# A minibinder against a type II secretion protein E domain

The starting design was a 63-residue minibinder that slotted its first strand between two strands of the target, a bacterial type II secretion system protein E domain-containing protein. Its first helix and two further strands covered nearby, largely nonpolar surfaces. All structures and outcomes here were predicted by computer, and none was measured.

Target sequence: MYPEGKSIISQREMGIDTHSWDFALRGVLREDPDVVLVGEMRDPETIAAAITIAETGHLVFSTLHTNSAAQSIDRIIDSFPAAQQSQIKIQLAATLKGIVSQRLLPMISGGRIPAVEILLGTSAVSSIVRDGKTHLIDSVIQTSKDKGMIGIDSSLAALVLSGSISLETGKSYSLHQDDFLRMVG

Starting binder: MLILIVKKEKNELSDLVLEIASKIGEKTLIEAGRMSEDYKIDGLELFAENENKKIYIIKFKKR

Backbone model:
């Protein structure tokens, strides 16, 4: 009795159930995978593992629960003791290729629609991260549309102008309200 | 090569965000010489998990 349901899933989970992140990491490196998804970044151990794998040339996806790309960078650095933060900035700057942020918003028509923020790991962004000048990230996003970056306020403004969300919804979800209102016109 | 996906909600990520993140990943791999333009990121395979953490391996598929 091995339906695709519960027992097959349980056997797979038991077969890869590890008690140590180091054991799991050694398993990943032994497999030499093309792409790795490390779960939510909640603690320094998970963050360090993701960065270590990313440094070896693997593509790593990982998730965070923050409000922005800038806050995500700060969250990662701040997860480590002060003595280690300089090294983390260097490592993150060398490995970070993008941050994609989602905010789900109520539509006028009902239901929800995602607004996005896209930061890309250009040389300018890498320098900002290495130097810990994360307060400059929002400005770099807004001035780098030609490189494919999208600010959350720009994304919200586009949704207001298309009629998908109300002005009040856009205003309430905006990161920098004055910038958002200026984009709506 | 690290790509972060950020959400405020505890629900699953939208298809739009997953597609955007995947396209950034594909471009990154192509630029690094790790993937040809004829390939795309396919599905996920769970490799390891404990109580709070999961590691997936993502495979390539020819377009």

Each candidate was made by mutating the best binder so far, called the template. Residues belong to the binder unless marked as the target's.

## The inserted strand and its loop

As a result of serine in place of Leu4 and leucine in place of Glu9, predicted affinity decreased. Ser4 hydrogen-bonded to target Ser62 but gave up leucine's contacts with target Met41, Leu64 and Leu96, probably leaving a greasy pocket underfilled. Leu9 settled against target His65.

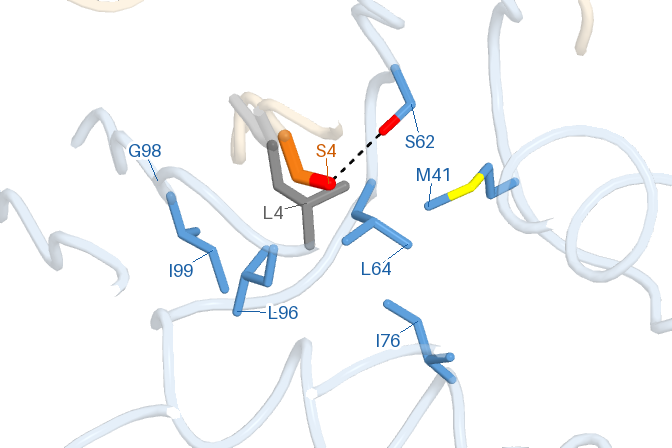
Serine (orange, new) in place of Leu4 (gray, old), with target Met41, Ser62 and Leu64 in blue. Here and below, any dashes link polar atoms that lie close in one sampled model; the text goes by what most predictions agree on, which may be fewer bonds.

Predicted affinity after placing asparagine at Lys8 and phenylalanine at Gly25 was greatly reduced. Asn8 lost the hydrogen bond to target Asn67. Phe25 pressed into target Val35, Leu59 and Phe61, where glycine had made little contact, and Ile41 left target Phe61. Crowding was plausible, though neither mutation was tested alone.

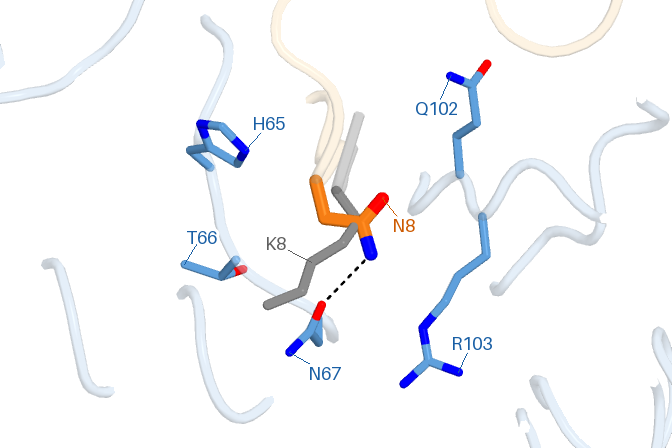
Asparagine in place of Lys8, near target His65 and Asn67.

The candidate with leucine in place of Val6 and phenylalanine in place of Leu13 had far lower computed affinity than the template. Leu6 reached target Leu64, Ser68, Ser72 and Ile99 but lost valine's backbone bond to target Gln102. Phe13 met target Thr63. The added bulk may have disturbed strand pairing.

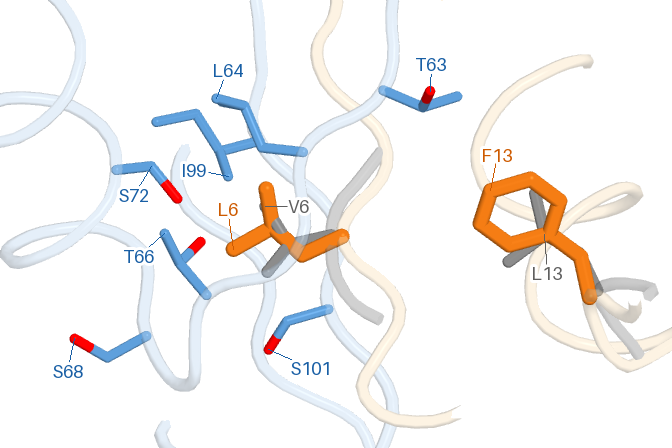
Leucine in place of Val6 and phenylalanine in place of Leu13, with target Thr63, Leu64 and Ser101.

With glutamine in place of Leu2 and threonine in place of Lys7, modelled affinity roughly held. Gln2 lost contact with target Val60 and Leu96 and a backbone bond to target Gly98. Thr7 added hydrogen bonds to target His65 and Gln102, perhaps compensating. The template was retained.

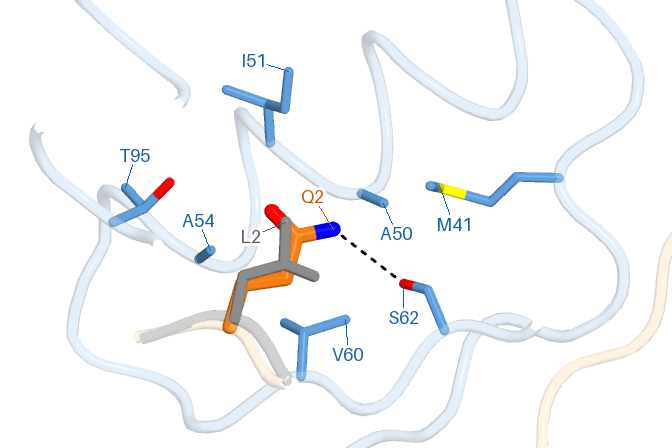
Glutamine in place of Leu2, near target Val60 and Thr95.

Expected affinity after introducing aspartate in place of Ile5 and lysine in place of Phe60 was reduced. The binder shifted: Ile5 had paired with the backbone of target Ser62 and Leu64, whereas Asp5 paired with target Val100 and Gln102 and hydrogen-bonded to target Thr66 and Ser101. Lys60 traded contact with target Val35 for salt bridges to target Asp32 and Asp34.

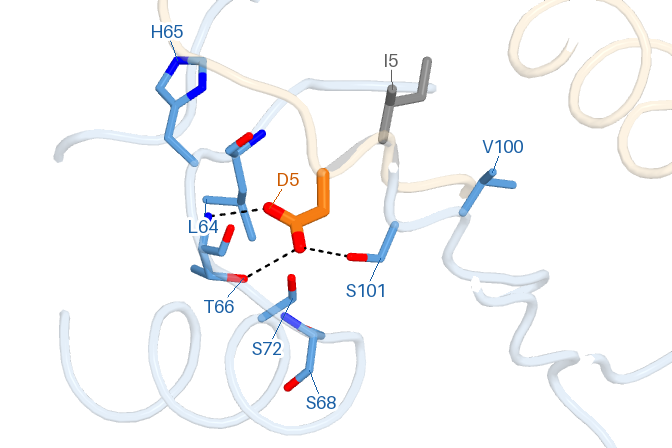
Aspartate in place of Ile5, with target Thr66, Ser68 and Ser101.

The candidate carrying alanine in place of Ile5 and methionine in place of Ile24 fell below the template in predicted affinity. Ala5 bonded to target Val100 and Gln102, previously the backbone partners of Val6, suggesting that the strand had slipped by one residue. Position 24 exchanged target Leu120 for target Gly98 and Val100.

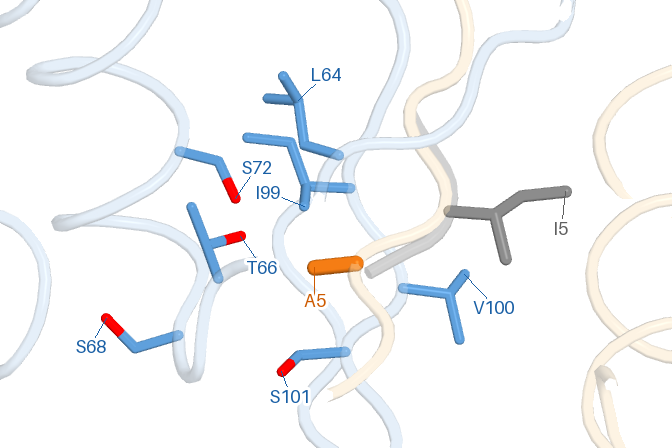
Alanine in place of Ile5, near target Val100 and Ser101.

As a result of aspartate in place of Ile5 and valine in place of Lys7, computed affinity decreased. The binder moved again, Asp5 found the same polar partners as before, and Val7 lost the backbone bond to target Leu64. The recurring slip suggested that a large nonpolar residue at position 5 helped keep the strand in register.

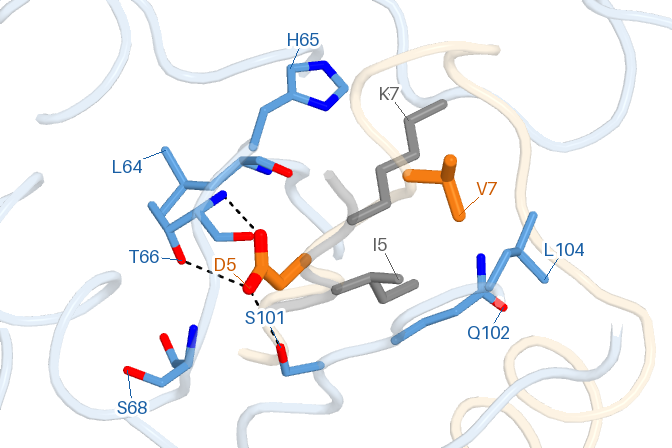
Aspartate in place of Ile5 and valine in place of Lys7, with target Thr66, Gln102 and Leu104.

## The helix and the strand beside it

Modelled affinity with tryptophan in place of Ala21 and histidine in place of Arg34 was reduced. Despite its size, the binder's Trp21 found only alanine's partner, target Phe61, while His34 kept the bond to target Gly57. Ile41 left target Phe61 and Tyr56 lost its backbone bond to target Leu37, possibly because the large ring displaced those strands.

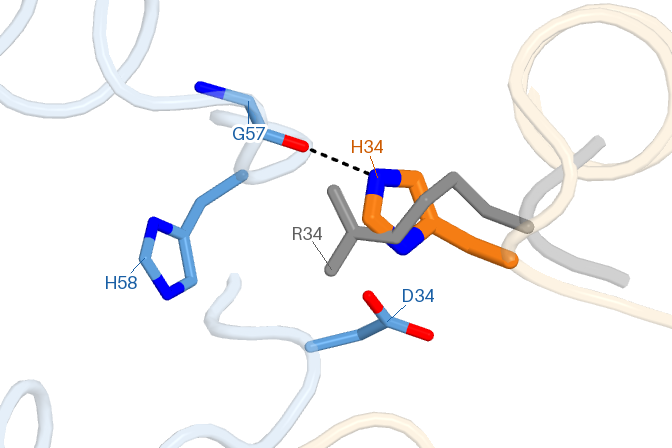
Histidine in place of Arg34, with target Asp34, Gly57 and His58.

The candidate with isoleucine in place of Leu4 and leucine in place of Ile5 exceeded the template in predicted affinity. Both positions kept their backbone bonds, Ile4 occupied the same pocket, and Leu5 newly touched target Val100, as did Val17. Changing the branching while staying nonpolar seemed to improve the fit. This pair became the new template.

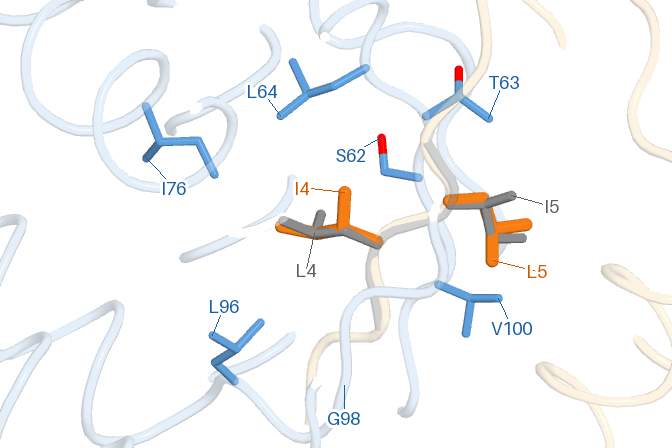
Isoleucine in place of Leu4 and leucine in place of Ile5, with target Leu64, Leu96 and Val100.

As a result of phenylalanine in place of Lys7 and lysine in place of Glu51, expected affinity decreased. Phe7 lay against target Thr63, His65 and Gln102, but its ring could not reproduce lysine's side-chain hydrogen bond to that histidine. Asn11 also lost its bond to target Arg112. Position 51 had no lasting contact either way, so its role was unexplained.

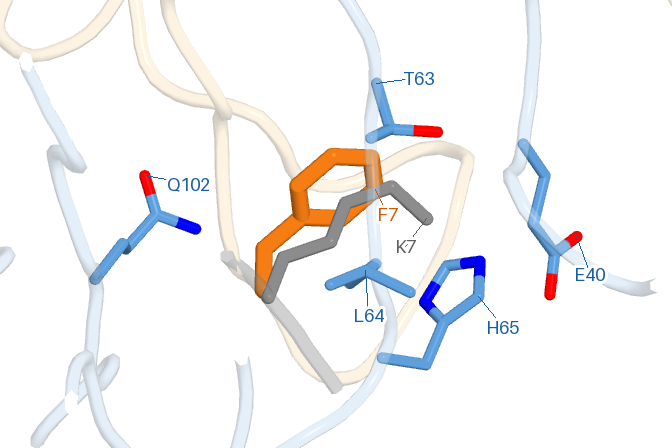
Phenylalanine in place of Lys7, with target Thr63, His65 and Gln102.

Computed affinity after putting tryptophan in place of both Ile3 and Thr28 was sharply reduced. Trp3 kept its backbone bonds but spread to target Lys97, Val100 and Leu120, while position 28 moved from target Lys97 to Leu59. Ile20 lost target Val116 and Ile118, and Ile24 lost target Leu120, as though the rings had pried the helix away.

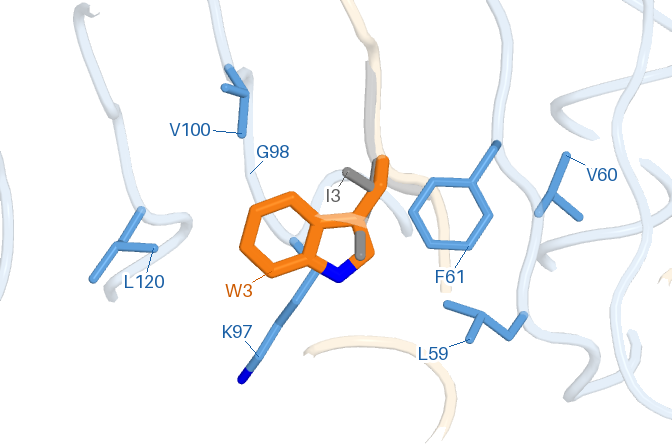
Tryptophan in place of Ile3, with target Phe61, Val100 and Leu120.

## The outer strands

The candidate with glutamate in place of Lys8 and glycine in place of Ile55 roughly matched the template in modelled affinity. Glu8 swapped a hydrogen bond to target Asn67 for a salt bridge to target Arg103. Gly55 gave up isoleucine's close fit against target Trp21 and Leu25. Gain and loss may have cancelled, and the template stayed.

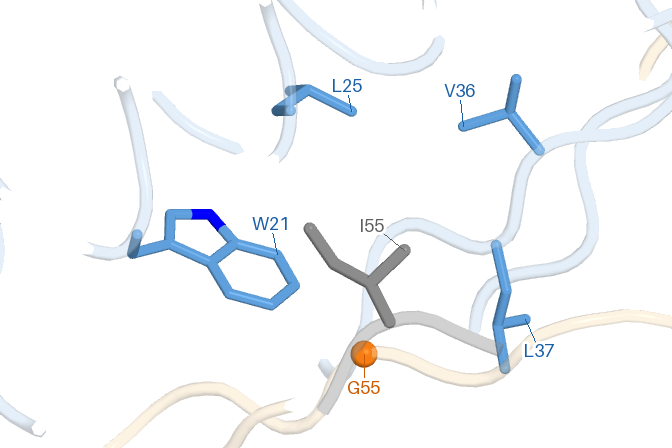
Glycine in place of Ile55, near target Trp21, Leu25 and Leu37.

As a result of isoleucine in place of Phe47 and arginine in place of Ile57, predicted affinity increased. Position 47 moved from target Val28 to Val35. Whereas Ile57 had only grazed the target, Arg57 formed a salt bridge with target Asp32, a plausible benefit beside this acidic loop. Both mutations were carried forward, their separate shares unknown.

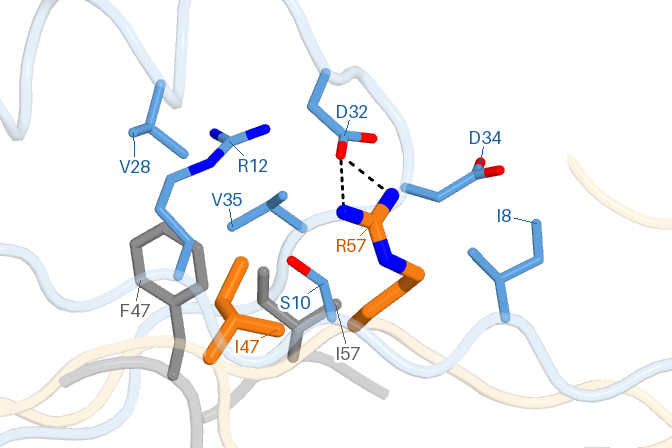
Isoleucine in place of Phe47 and arginine in place of Ile57, with target Val28, Asp32 and Val35.

Expected affinity with isoleucine in place of Lys53 and glycine in place of Ile55 improved. Lys53 had rested on target Leu37, but Ile53 nestled against target Trp21, Leu25 and Val28, largely taking over from Ile55. Gly55 scarcely met the target and may have made room for this arrangement on the nonpolar helix face. The pair entered the template.

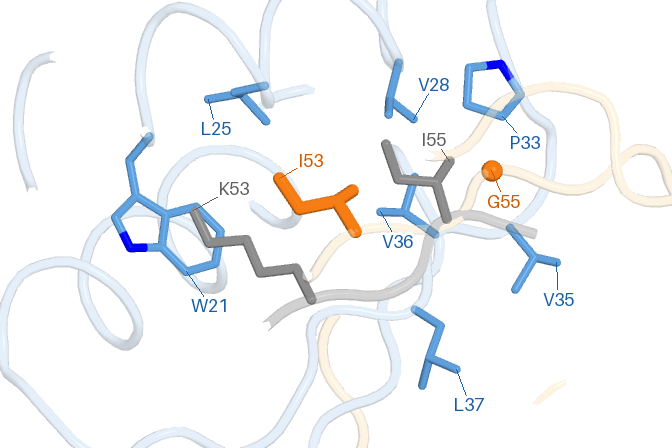
Isoleucine in place of Lys53 and glycine in place of Ile55, with target Trp21, Leu25 and Val28.

The candidate with phenylalanine in place of Tyr56 and lysine in place of Arg57 had lower computed affinity than the template. Although both mutations were conservative, the binder shifted. Phe56 lost backbone pairing with target Asp34 and Val35 and lay near target Phe61. Lys57 kept neither arginine's salt bridge, by then to target Asp34, nor its bonds to the backbone of target Glu31 and Asp32.

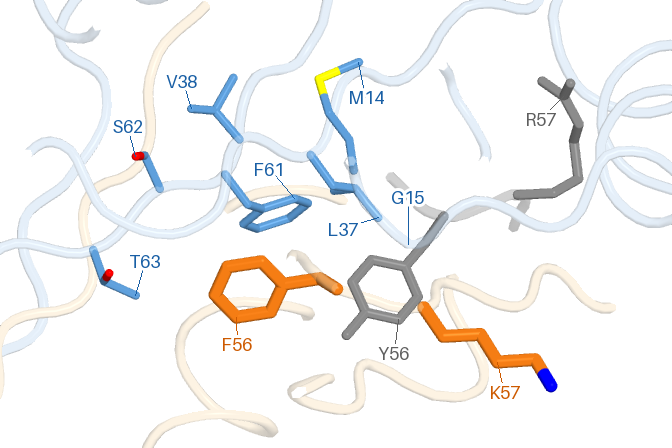
Phenylalanine in place of Tyr56 and lysine in place of Arg57 near target Leu37 and Phe61, with the old binder overlaid on the new pose.

## Loops and nonpolar patches across the interface

With glycine in place of Glu9 and glutamate in place of Asn50, modelled affinity roughly held. Gly9 lost the salt bridge to target Arg42 but bonded through its backbone to target His65. Glu50 kept target Ala24 and added Val28. The bridge appeared replaceable, and neither mutation was adopted.

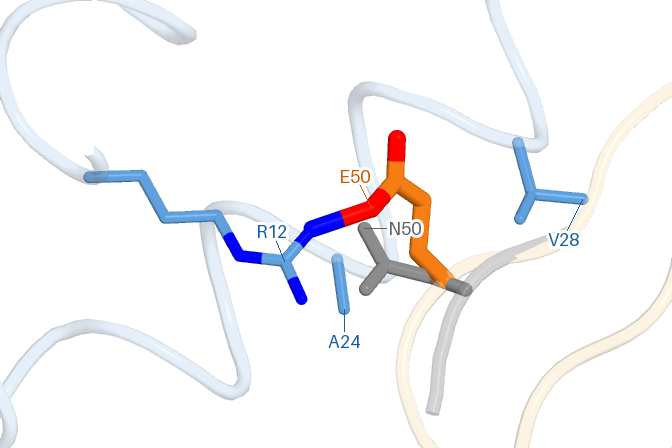
Glutamate in place of Asn50, with target Arg12, Ala24 and Val28.

Predicted affinity with phenylalanine in place of Leu2 and valine in place of Ile53 was essentially unchanged. Phe2 preserved the backbone bonds and reached further, to target Met41, Ala50, Ile51 and Leu92. The shorter Val53 kept target Trp21 and Val28 but lost Leu25, possibly offsetting that gain. The template was kept.

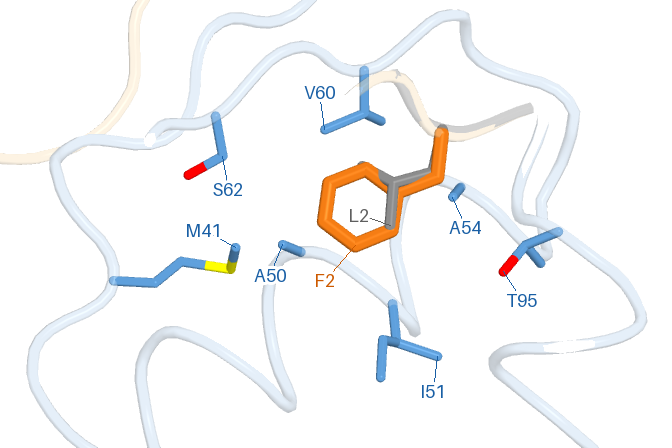
Phenylalanine in place of Leu2, with target Met41, Ile51 and Val60.

The candidate with proline in place of Asn11 and histidine in place of Ile53 fell far below the template in expected affinity. Pro11 stayed against target Leu104 but lost the hydrogen bond to target Arg112. His53 left target Trp21, Leu25 and Val28 for target Arg12. A polar ring probably suited that greasy patch poorly, though proline may also have strained the loop.

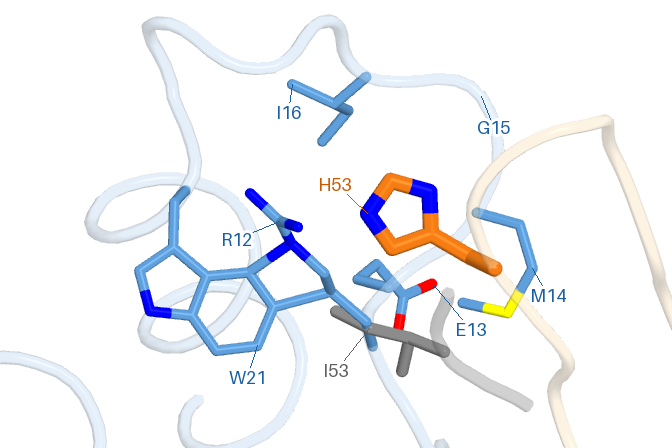
Histidine in place of Ile53 near target Arg12 and Trp21, with the old binder overlaid on the new pose.

## The whole interface

The best design carried Ile4, Leu5, Ile47, Ile53, Gly55 and Arg57. Its interface was modelled with confidence, and its predicted binding was far better than at the start.

Final binder: MLIILVKKEKNELSDLVLEIASKIGEKTLIEAGRMSEDYKIDGLELIAENENIKGYRIKFKKR

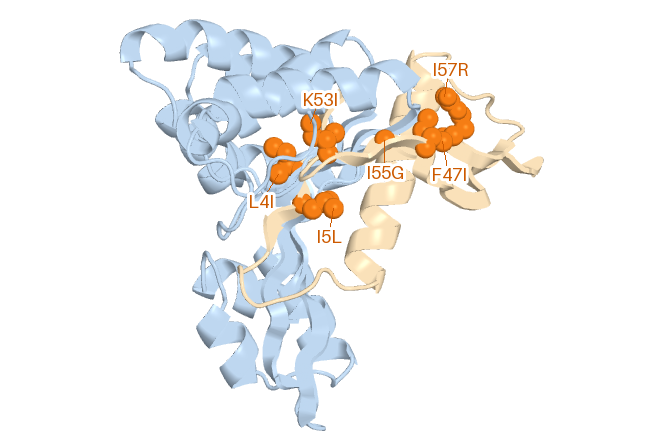
The final complex, with the target pale blue, the binder pale orange and the mutated side chains as orange spheres.

The predictions favored a nonpolar strand at positions 1 to 6, paired through its backbone on both sides, with isoleucine at 4 and leucine at 5. Beside it, Val17, Ile20 and Ile24 covered target Val100, Ile118 and Leu120. On the outer strands they favored an aliphatic residue at 53, alongside Gly55, facing target Trp21 and Val28. They also favored backbone pairing at Tyr56 and arginine at 57 against the target's acidic stretch from Glu31 to Asp34.

Because mutations came in pairs, the things to avoid remained inferences: small or polar residues at 4 and 5, histidine at 53, and added bulk at 3, 6, 21, 25 or 28. Position 2 appeared to have room for a ring, but new contacts generally did not raise predicted affinity when the inserted strand slipped or the helix lost its hold.